Worked problems on a modelled binder for an Uma2 family endonuclease

The target is an Uma2 family endonuclease from Planctomycetota, and the sequence shown may be only one domain of it. The binder is a 71-residue minibinder built mostly from helices.

Target sequence: MSTRTMMTLEEFESVCERLGPCELVRGEVIELSPGGLEHSRITVNVAVVLSNWATETGLGRVLSGEAGIRVEADPPTVRGADAAYLSYQRWPKGRELIGFTTVVPELVVEILGKGQGWREMVEKCGEYLRMGVLRVWVIDPDTRRVHVFRPDAEPAAISETGQLCDEVVLPGFSCAVARLFED

Starting binder sequence: MDRAEELAEELIEEMGDEFEEEIDELLSDSELWDRFVEMVWDRLGDDDLDEEDLEDLIFAVLIIMVFRRRR

Computed backbone of the complex, before any changes:
């Protein structure tokens, strides 16, 4: 891109469907590289295991496909999350999910892709936790680990042989980490 | 207290009043970022941790610090 593109949130909402994959970061439109095929497969795997649990318990819904999370109002910042879980307690069932209405998911999932440095990922995680997200999962395909971050508590790294579970945020959910990387 | 949380709190305290500006600079300057990561690595160095575990701990420290930037 030869020229920086700056936008308000309203401008971004009005044109985002015509733009390629992008985020709004402190008012600047930042183009995203297309996701790799491994990144895409992992995204589907995590969305499926979470969505199956959410449907069975009736506690909430799962968002995916670079779900636009408005993490900051001024300057406006909208991040595309790989997946997110938003309970019916935080957003009632049947209430419209319009544009980039501010919602605070209990869980945001980010999957590391090629060209995405840890510096940017650290910034995103901080933004999510500050806005009230209770858990951020960072899935690293190279190490086949899941990093779990939460406010005011110990982060954890769960290896491929371990289990993802969270009785506070995802009661009754359990998933082998290896499942996220299955073909 | 977790090592990551303890170190994050120590570093925040050492930065004092300049904490928020210093974190903003680290996020915007890749060379400052790399040097800070190396400093954290040196502070966390421990014969009992392998390289992958140490890297995980470093990212945990940094995320805690960024989380606290805008209390």
């Amino acid at each position: 891109m030869s020229t920086r593109t700056m936008m308000t949130l309203e401008e971004f909402e009005s044109v985002c469907e015509r733009l390629g994959p992008c985020e709004l970061v402190r008012g600047e439109v930042i183009e995203l590289s297309p996701g790799g095929l491994e990144h895409s497969r992992i995204t589907v795997n995590v969305a499926v295991v979470l969505s199956n649990w959410a449907t069975e318990t009736g506690l909430g819904r799962v968002l995916s496909g670079e779900a636009g999370i408005r993490v900051e109002a001024d300057p406006p910042t909208v991040r595309g999350a790989d997946a997110a879980y938003l309970s019916y307690q935080r957003w009632p069932k049947g209430r419209e999910l319009i544009g980039f209405t501010t919602v605070v998911p209990e869980l945001v999932v980010e999957i590391l892709g090629k060209g995405q440095g840890w510096r940017e990922m650290v910034e995103k995680c901080g933004e999510y936790l500050r806005m009230g997200v209770l858990r951020v999962w960072v899935i690293d395909p190279d190490t086949r680990r899941v990093h779990v971050f939460r406010p005011d508590a110990e982060p954890a790294a769960i290896s491929e042989t371990g289990q993802l579970c969270d009785e506070v945020v995802l009661p009754g959910f359990s998933c082998a980490v290896a499942r996220l990387f299955e073909d | 207290m977790d090592r990551a949380e303890e170190l994050a709190e120590e570093l925040i305290e050492e930065m004092g009043d300049e904490f928020e500006e210093e974190i903003d600079e680290l996020l915007s300057d890749s060379e400052l970022w790399d040097r800070f990561v190396e400093m954290v690595w040196d502070r966390l160095g421990d014969d009992d941790l392998d390289e992958e575990d140490l890297e995980d701990l470093i990212f945990a420290v940094l995320i805690i610090m960024v989380f606290r930037r805008r209390r």

Every structure and every verdict below is computed, not measured: each rests on how a modelled interface is judged, and no binding has been tested.

In its modelled pose, the starting design lays helix 4 along the target. Near one end of the contact, the binder's E52, D53 and D56 form salt bridges with the target's R145, and D56 also hydrogen-bonds to H147. Further along, F59 rests on the target's W118, A60 on P155, and L62, I63 and V66 on a greasy patch centred on V122, while F67 reaches L129, R130 and P151. Helix 2 adds L27, which lies against E123 and whose backbone hydrogen-bonds to R119. Helix 3 adds W33, against R119 and V122. Near the start of the chain, D2 sits close to E154, an acid beside an acid. Each design below changes the running best, which at first is this starting design.

Problem: I would appreciate it if you could let me know whether the A60->W substitution, on helix 4, tends to improve or spoil binding to the target.

Solution: It is predicted to spoil it, and the running best stays as it was. A60 is a small side chain resting on the target's P155. With W60 the model no longer settles on a reliable placement, so there are no new contacts to read. A likely reason is size: the bulky indole may not fit where a methyl group sat.

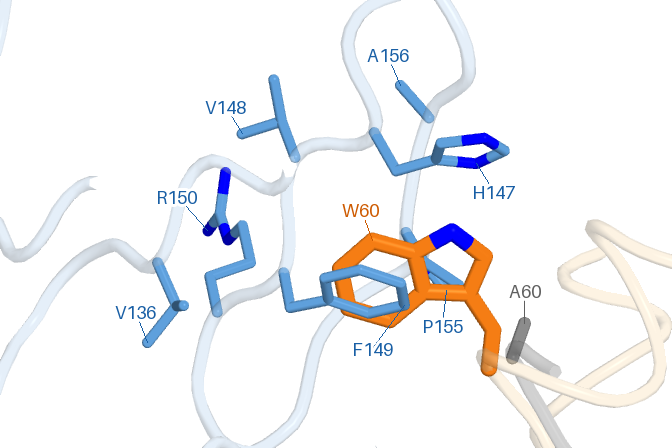
Close-up of A60->W laid onto the earlier design's pose, old side chain gray and new one orange, with target residues including H147, F149, P155 and A156 in blue. Only one of the repeated predictions is pictured each time, with dashes for its possible hydrogen bonds; the discussion ignores those that don't recur across predictions.

Problem: If we introduced G45->D + R70->A, one substitution in a loop and one in the tail, should we expect the binder to improve?

Solution: No, a decline is expected, and the running best is kept. Neither G45 nor R70 holds a steady contact with the target beforehand, and the altered design gives no dependable pose. The contacts therefore do not explain the loss, and since the two changes came together, neither can be blamed on its own.

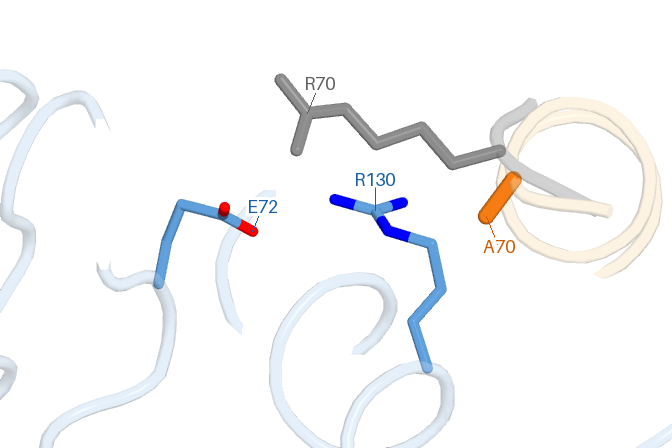
Close-up of R70->A, with the target's E72 and R130 drawn.

Problem: Briefly: D53->L, on helix 4, and binding?

Solution: Predicted to impair it, so D53 stays in the running best. D53 is one of three acids forming salt bridges with the target's R145. Leucine carries no charge and cannot replace that bridge, which probably accounts for the decline, although the model offers no trustworthy pose for L53 to confirm it.

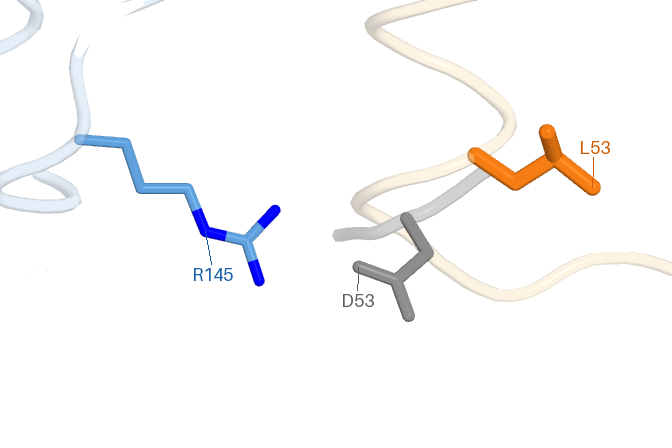
Close-up of D53->L laid onto the earlier design's pose, with the target's R145 drawn.

Problem: Would I63->L + R70->Q, on helix 4 and in the tail, be a gain or a loss for binding to the target?

Solution: A loss, by prediction, and the running best is unchanged. I63 sits against the target's V122, C125 and F149, whereas R70 has no steady contact. The new pose is not reliable. Leucine is as greasy as isoleucine but differently branched, so shape may matter at 63; the paired change at 70 leaves that unproven.

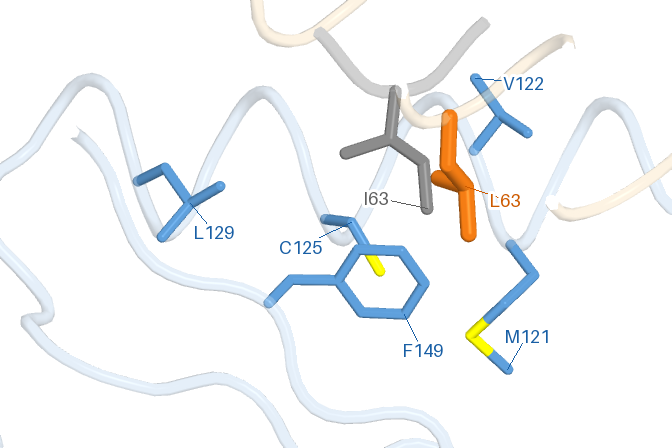
Close-up of I63->L, with target residues including V122, C125, L129 and F149 drawn.

Problem: Tell me what F59->L, on helix 4, does to affinity for the target.

Solution: It is predicted to leave it about unchanged, and the running best keeps F59. The phenylalanine rests on the target's W118, and so does the leucine that replaces it. E52 also comes to lie against R145. One greasy side chain stands in for another here, so an aromatic ring does not seem essential at this position.

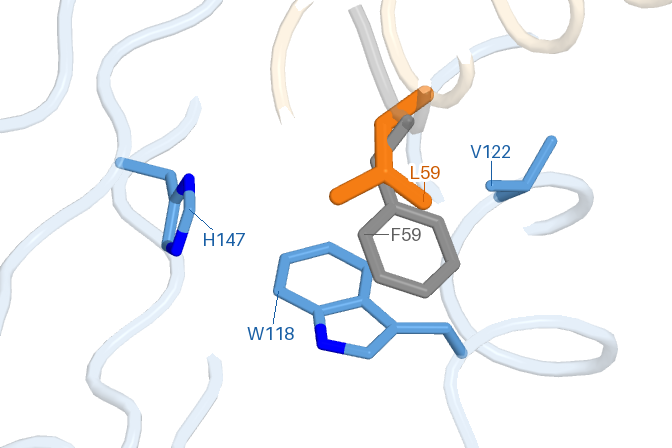
Close-up of F59->L, with the target's W118, V122 and H147 drawn.

Problem: I would appreciate it if you could let me know whether the L26->Y substitution, on helix 2, tends to improve or spoil binding to the target.

Solution: It seems to do neither, by prediction, and the running best keeps L26. The leucine makes only glancing contact with the target's R119, and the tyrosine does no more. A side chain at the margin of the interface has little to win or lose, which fits the flat result.

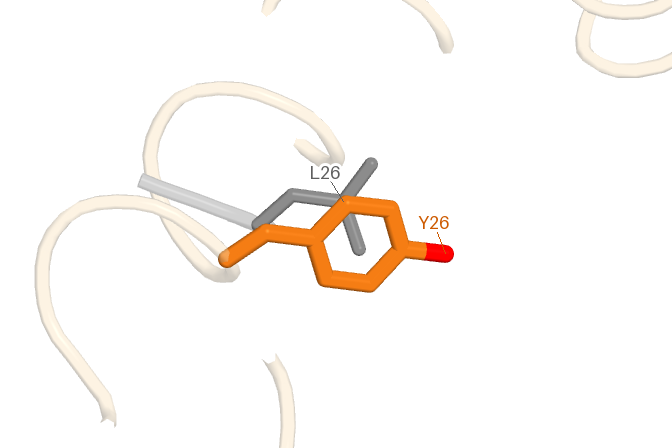
Close-up of L26->Y, where no target residue is close enough to be drawn.

Problem: If we introduced L27->S, one position further along helix 2, should we expect the binder to improve?

Solution: Yes, improvement is expected, and the design with S27 becomes the running best. L27 lay against the target's E123, a greasy side chain beside a charged one. S27 still touches E123 but now hydrogen-bonds to it, and a small polar group plausibly suits an acid better. The gain has a price: the backbone hydrogen bond from 27 to R119 is absent from this pose, as is the one from V66 to R130. Elsewhere, D24's backbone now bonds to R26, F59 reaches V122, and V66 moves from V122 to E123.

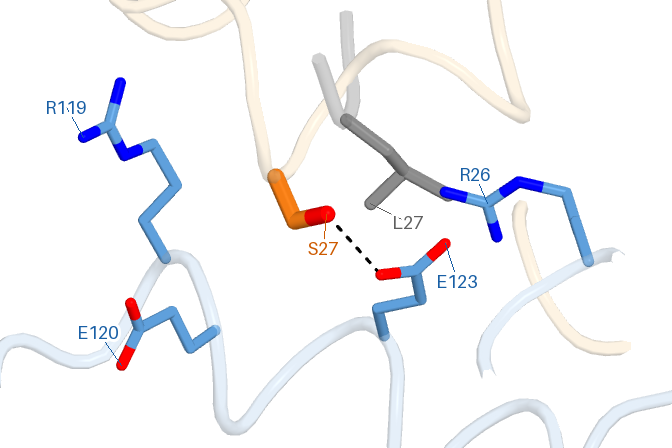
Close-up of L27->S with the old binder laid onto the new pose, and the target's R26, R119, E120 and E123 drawn.

Problem: Briefly: E52->F, on helix 4, and binding?

Solution: Predicted to impair it badly, so the running best keeps E52. The glutamate forms a salt bridge with the target's R145. Phenylalanine is large and uncharged, so it cannot answer that arginine's charge, and this probably underlies the steep fall. No reliable pose emerges to show where F52 would go.

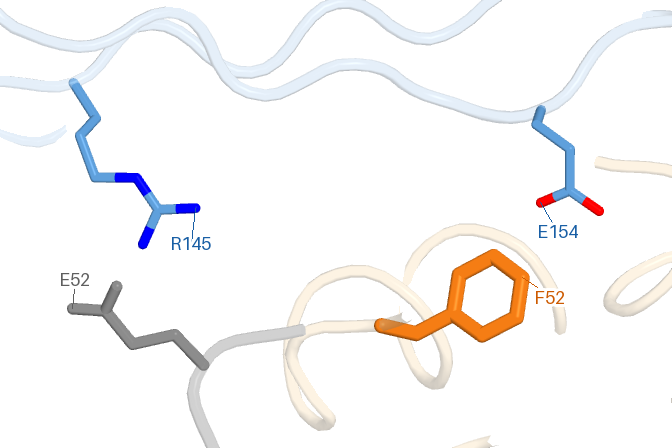
Close-up of E52->F laid onto the earlier design's pose, with the target's R145 and E154 drawn.

Problem: Would F59->Y, on helix 4, be a gain or a loss for binding to the target?

Solution: A large loss, by prediction, and F59 remains in the running best. In that design F59 lies against the target's W118 and V122. Tyrosine keeps the ring and adds one hydroxyl, yet the model loses its confident pose. Since leucine was tolerated here in the earlier background, the likelier problem is the added polar group in a greasy spot, not any change in aromaticity.

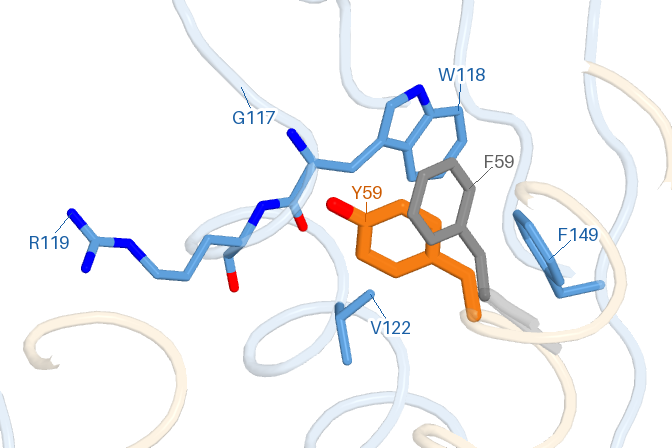
Close-up of F59->Y laid onto the earlier design's pose, with target residues including W118, R119, V122 and F149 drawn.

Problem: Tell me what A60->Y, on helix 4, does to affinity for the target.

Solution: It is predicted to raise it greatly, and the design with both S27 and Y60 is the new running best. A60 touched only the target's P155. Y60 keeps that contact, adds H147 and F149, and its side chain hydrogen-bonds to H147 and to the backbone of A157. A ring that can pack and a hydroxyl that can bond plausibly suit this mixed surface; tryptophan, tried here in the starting background, is bulkier and has no hydroxyl. Nearby, L62 regains V122 and I64 meets P155, while E5's backbone bonds to E154. A salt bridge from R69 to E127 is lost.

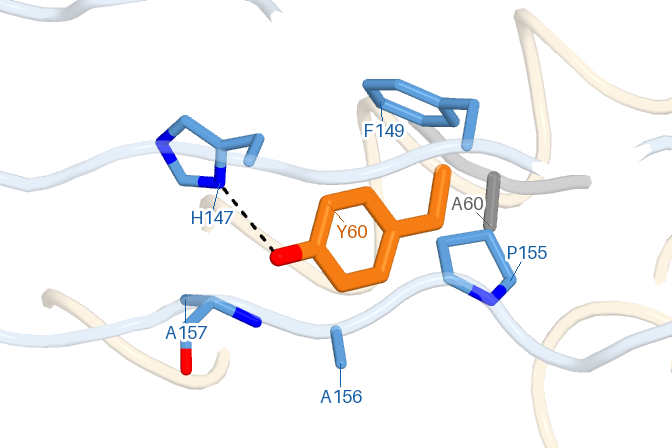
Close-up of A60->Y, with the target's H147, F149, P155, A156 and A157 drawn.

Problem: I would appreciate it if you could let me know whether the R3->Y + E52->K substitution, on helices 1 and 4, tends to improve or spoil binding to the target.

Solution: It is predicted to spoil it severely, and the running best stands. R3 bonds through its backbone to the target's E154, and E52 lies against T143 and R145. With both changed, no dependable pose remains. Lysine would set a positive charge near the positive R145, a plausible source of trouble, but the pair does not separate its effect from that of Y3.

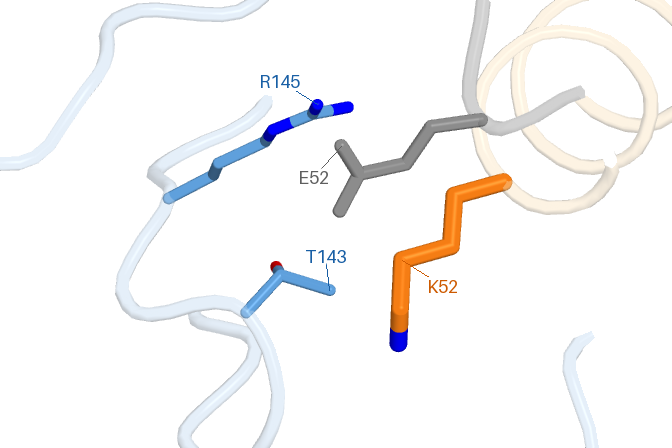
Close-up of E52->K, with the target's T143 and R145 drawn.

Problem: If we introduced Y60->D + I63->L, both on helix 4, should we expect the binder to improve?

Solution: No, a steep decline is expected, and the running best keeps Y60 and I63. Y60 packs on the target's H147, F149 and P155 and hydrogen-bonds to H147 and to the backbone of A157; I63 packs on W118, V122, C125 and F149. The altered design has no reliable pose. Aspartate has no ring to cover those residues, which may explain much of the fall, though leucine at 63 came with it and could share the blame.

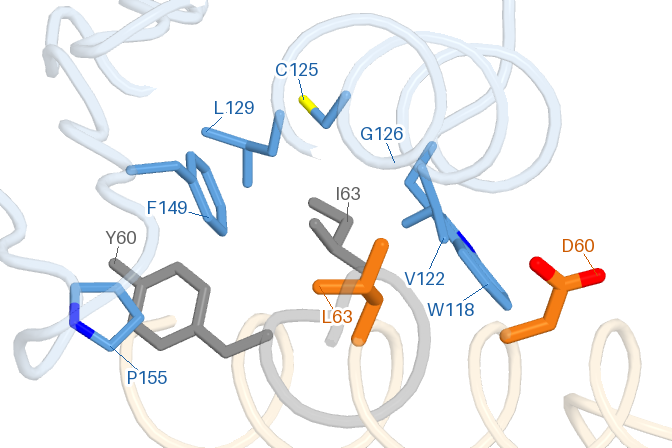
Close-up of I63->L and Y60->D, with target residues including W118, V122, C125, F149 and P155 drawn.

Problem: Briefly: E52->D, on helix 4, and binding?

Solution: No real effect is predicted, and the running best keeps E52. The glutamate lies against the target's T143 and R145, while the shorter aspartate only grazes them. The negative charge survives, which probably explains why this change is tolerated where phenylalanine was not.

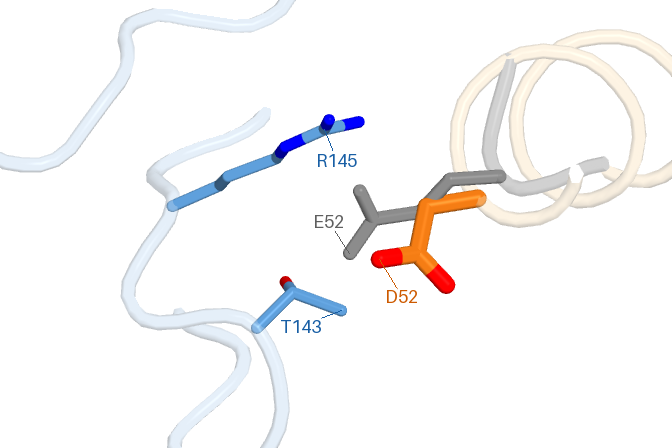
Close-up of E52->D, with the target's T143 and R145 drawn.

Problem: Would D56->L, on helix 4, be a gain or a loss for binding to the target?

Solution: A large loss, by prediction, so D56 stays in the running best. D56 holds a salt bridge with the target's R145. L56 rests on H147 instead, and the bridge is gone. S27's packing on E123 and R69's on R130 disappear too. Greasy contact with a histidine seems a poor exchange for a charge pair.

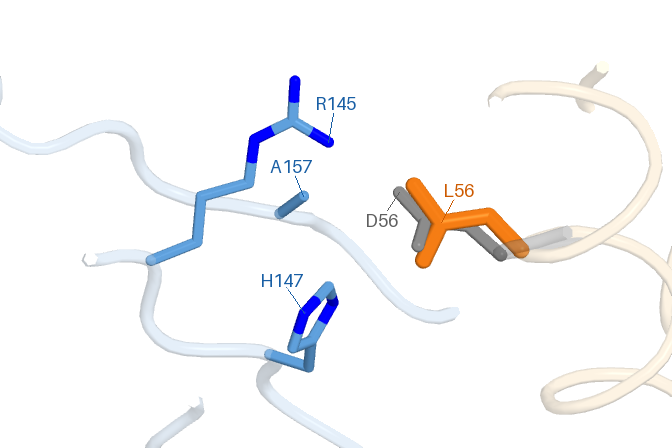
Close-up of D56->L, with the target's R145, H147 and A157 drawn.

Problem: Tell me what R69->Y, in the loop after helix 4, does to affinity for the target.

Solution: It is predicted to leave it about unchanged, and R69 stays in the running best. R69 packs on the target's R130 and bonds to it through its backbone, but its own positive charge sits near those of R26 and R130. Y69 has no steady contact. Losing contact and losing like-charge crowding may roughly cancel, helped by new bonds from V66's backbone to R130 and from R68's side chain to the backbone of P151.

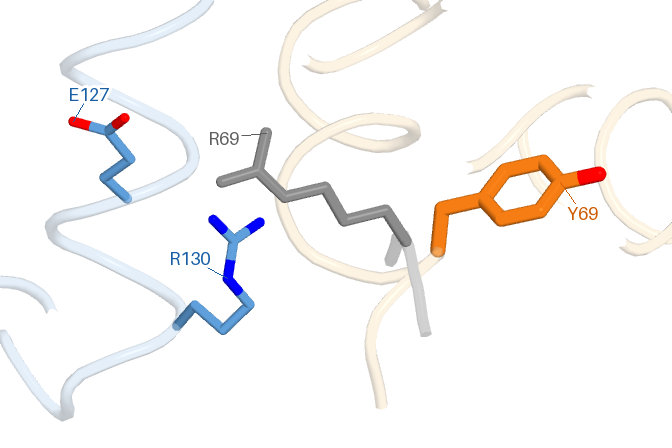
Close-up of R69->Y, with the target's E127 and R130 drawn.

Problem: I would appreciate it if you could let me know whether the E5->Q + F36->Y substitution, on helices 1 and 3, tends to improve or spoil binding to the target.

Solution: It is predicted to improve it, and this design becomes the running best. E5 bonded through its backbone to the target's E154 while holding its negative charge near that acid. Q5 keeps the backbone bond, adds a further hydrogen bond to E154, and packs on it and A153. Removing the like charge is a plausible reason for the gain. Position 36 has no steady target contact before or after, but as the two changes came together, a share for Y36 cannot be excluded. S27's backbone bond to R119 also returns.

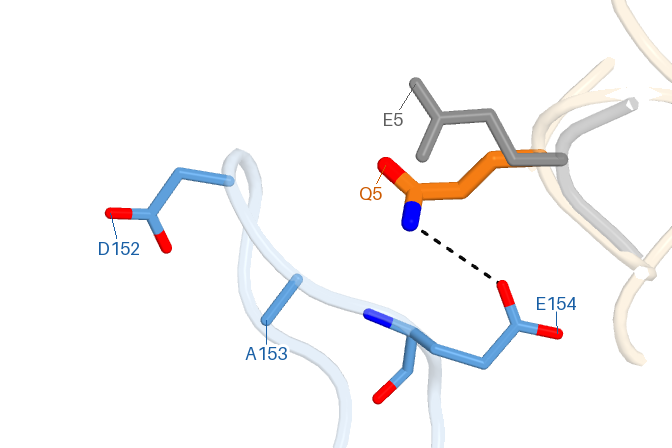
Close-up of E5->Q, with the target's D152, A153 and E154 drawn.

This last design is the overall best, predicted to be far better than the start. It carries E5->Q, L27->S, F36->Y and A60->Y.

Final binder sequence: MDRAQELAEELIEEMGDEFEEEIDELSSDSELWDRYVEMVWDRLGDDDLDEEDLEDLIFYVLIIMVFRRRR

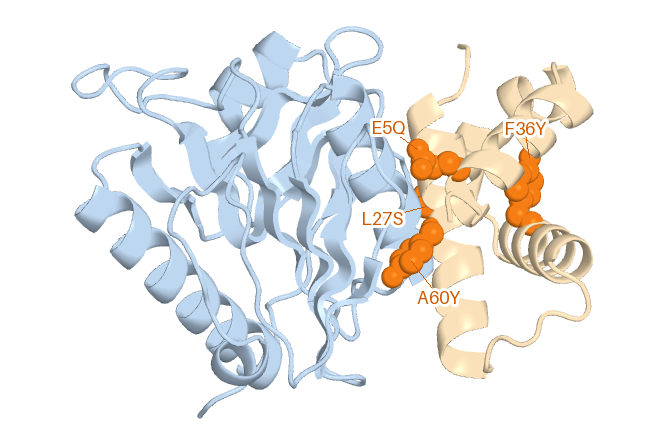
The whole final complex, target pale blue and binder pale orange, with the side chains that differ from the start as orange spheres.

What, then, does this target want from a binder? The predictions favor an acid facing R145. At 56, aspartate far outranks leucine; at 52, glutamate and aspartate serve about equally, while phenylalanine is far worse. At 53, aspartate outranked leucine in the starting background. Lysine at 52 also looks unwise, though it was tried only alongside another change.

Beside H147, F149 and P155, position 60 favors tyrosine, which both packs and hydrogen-bonds; alanine does less, and tryptophan did worse than alanine. Against W118, position 59 wants a purely greasy side chain: phenylalanine or leucine, not tyrosine. I63 is best left alone near V122, C125 and F149, although leucine there was never tested by itself.

Near the target's own acids, small or neutral polar groups are favored: serine at 27 facing E123 and, with less certainty because of its partner change, glutamine at 5 facing E154. Positions 26 and 69 tolerate tyrosine without clear benefit. Above all, avoid trading away the charges that meet R145, adding a hydroxyl at 59, or assuming that a bigger side chain at 60 is a better one.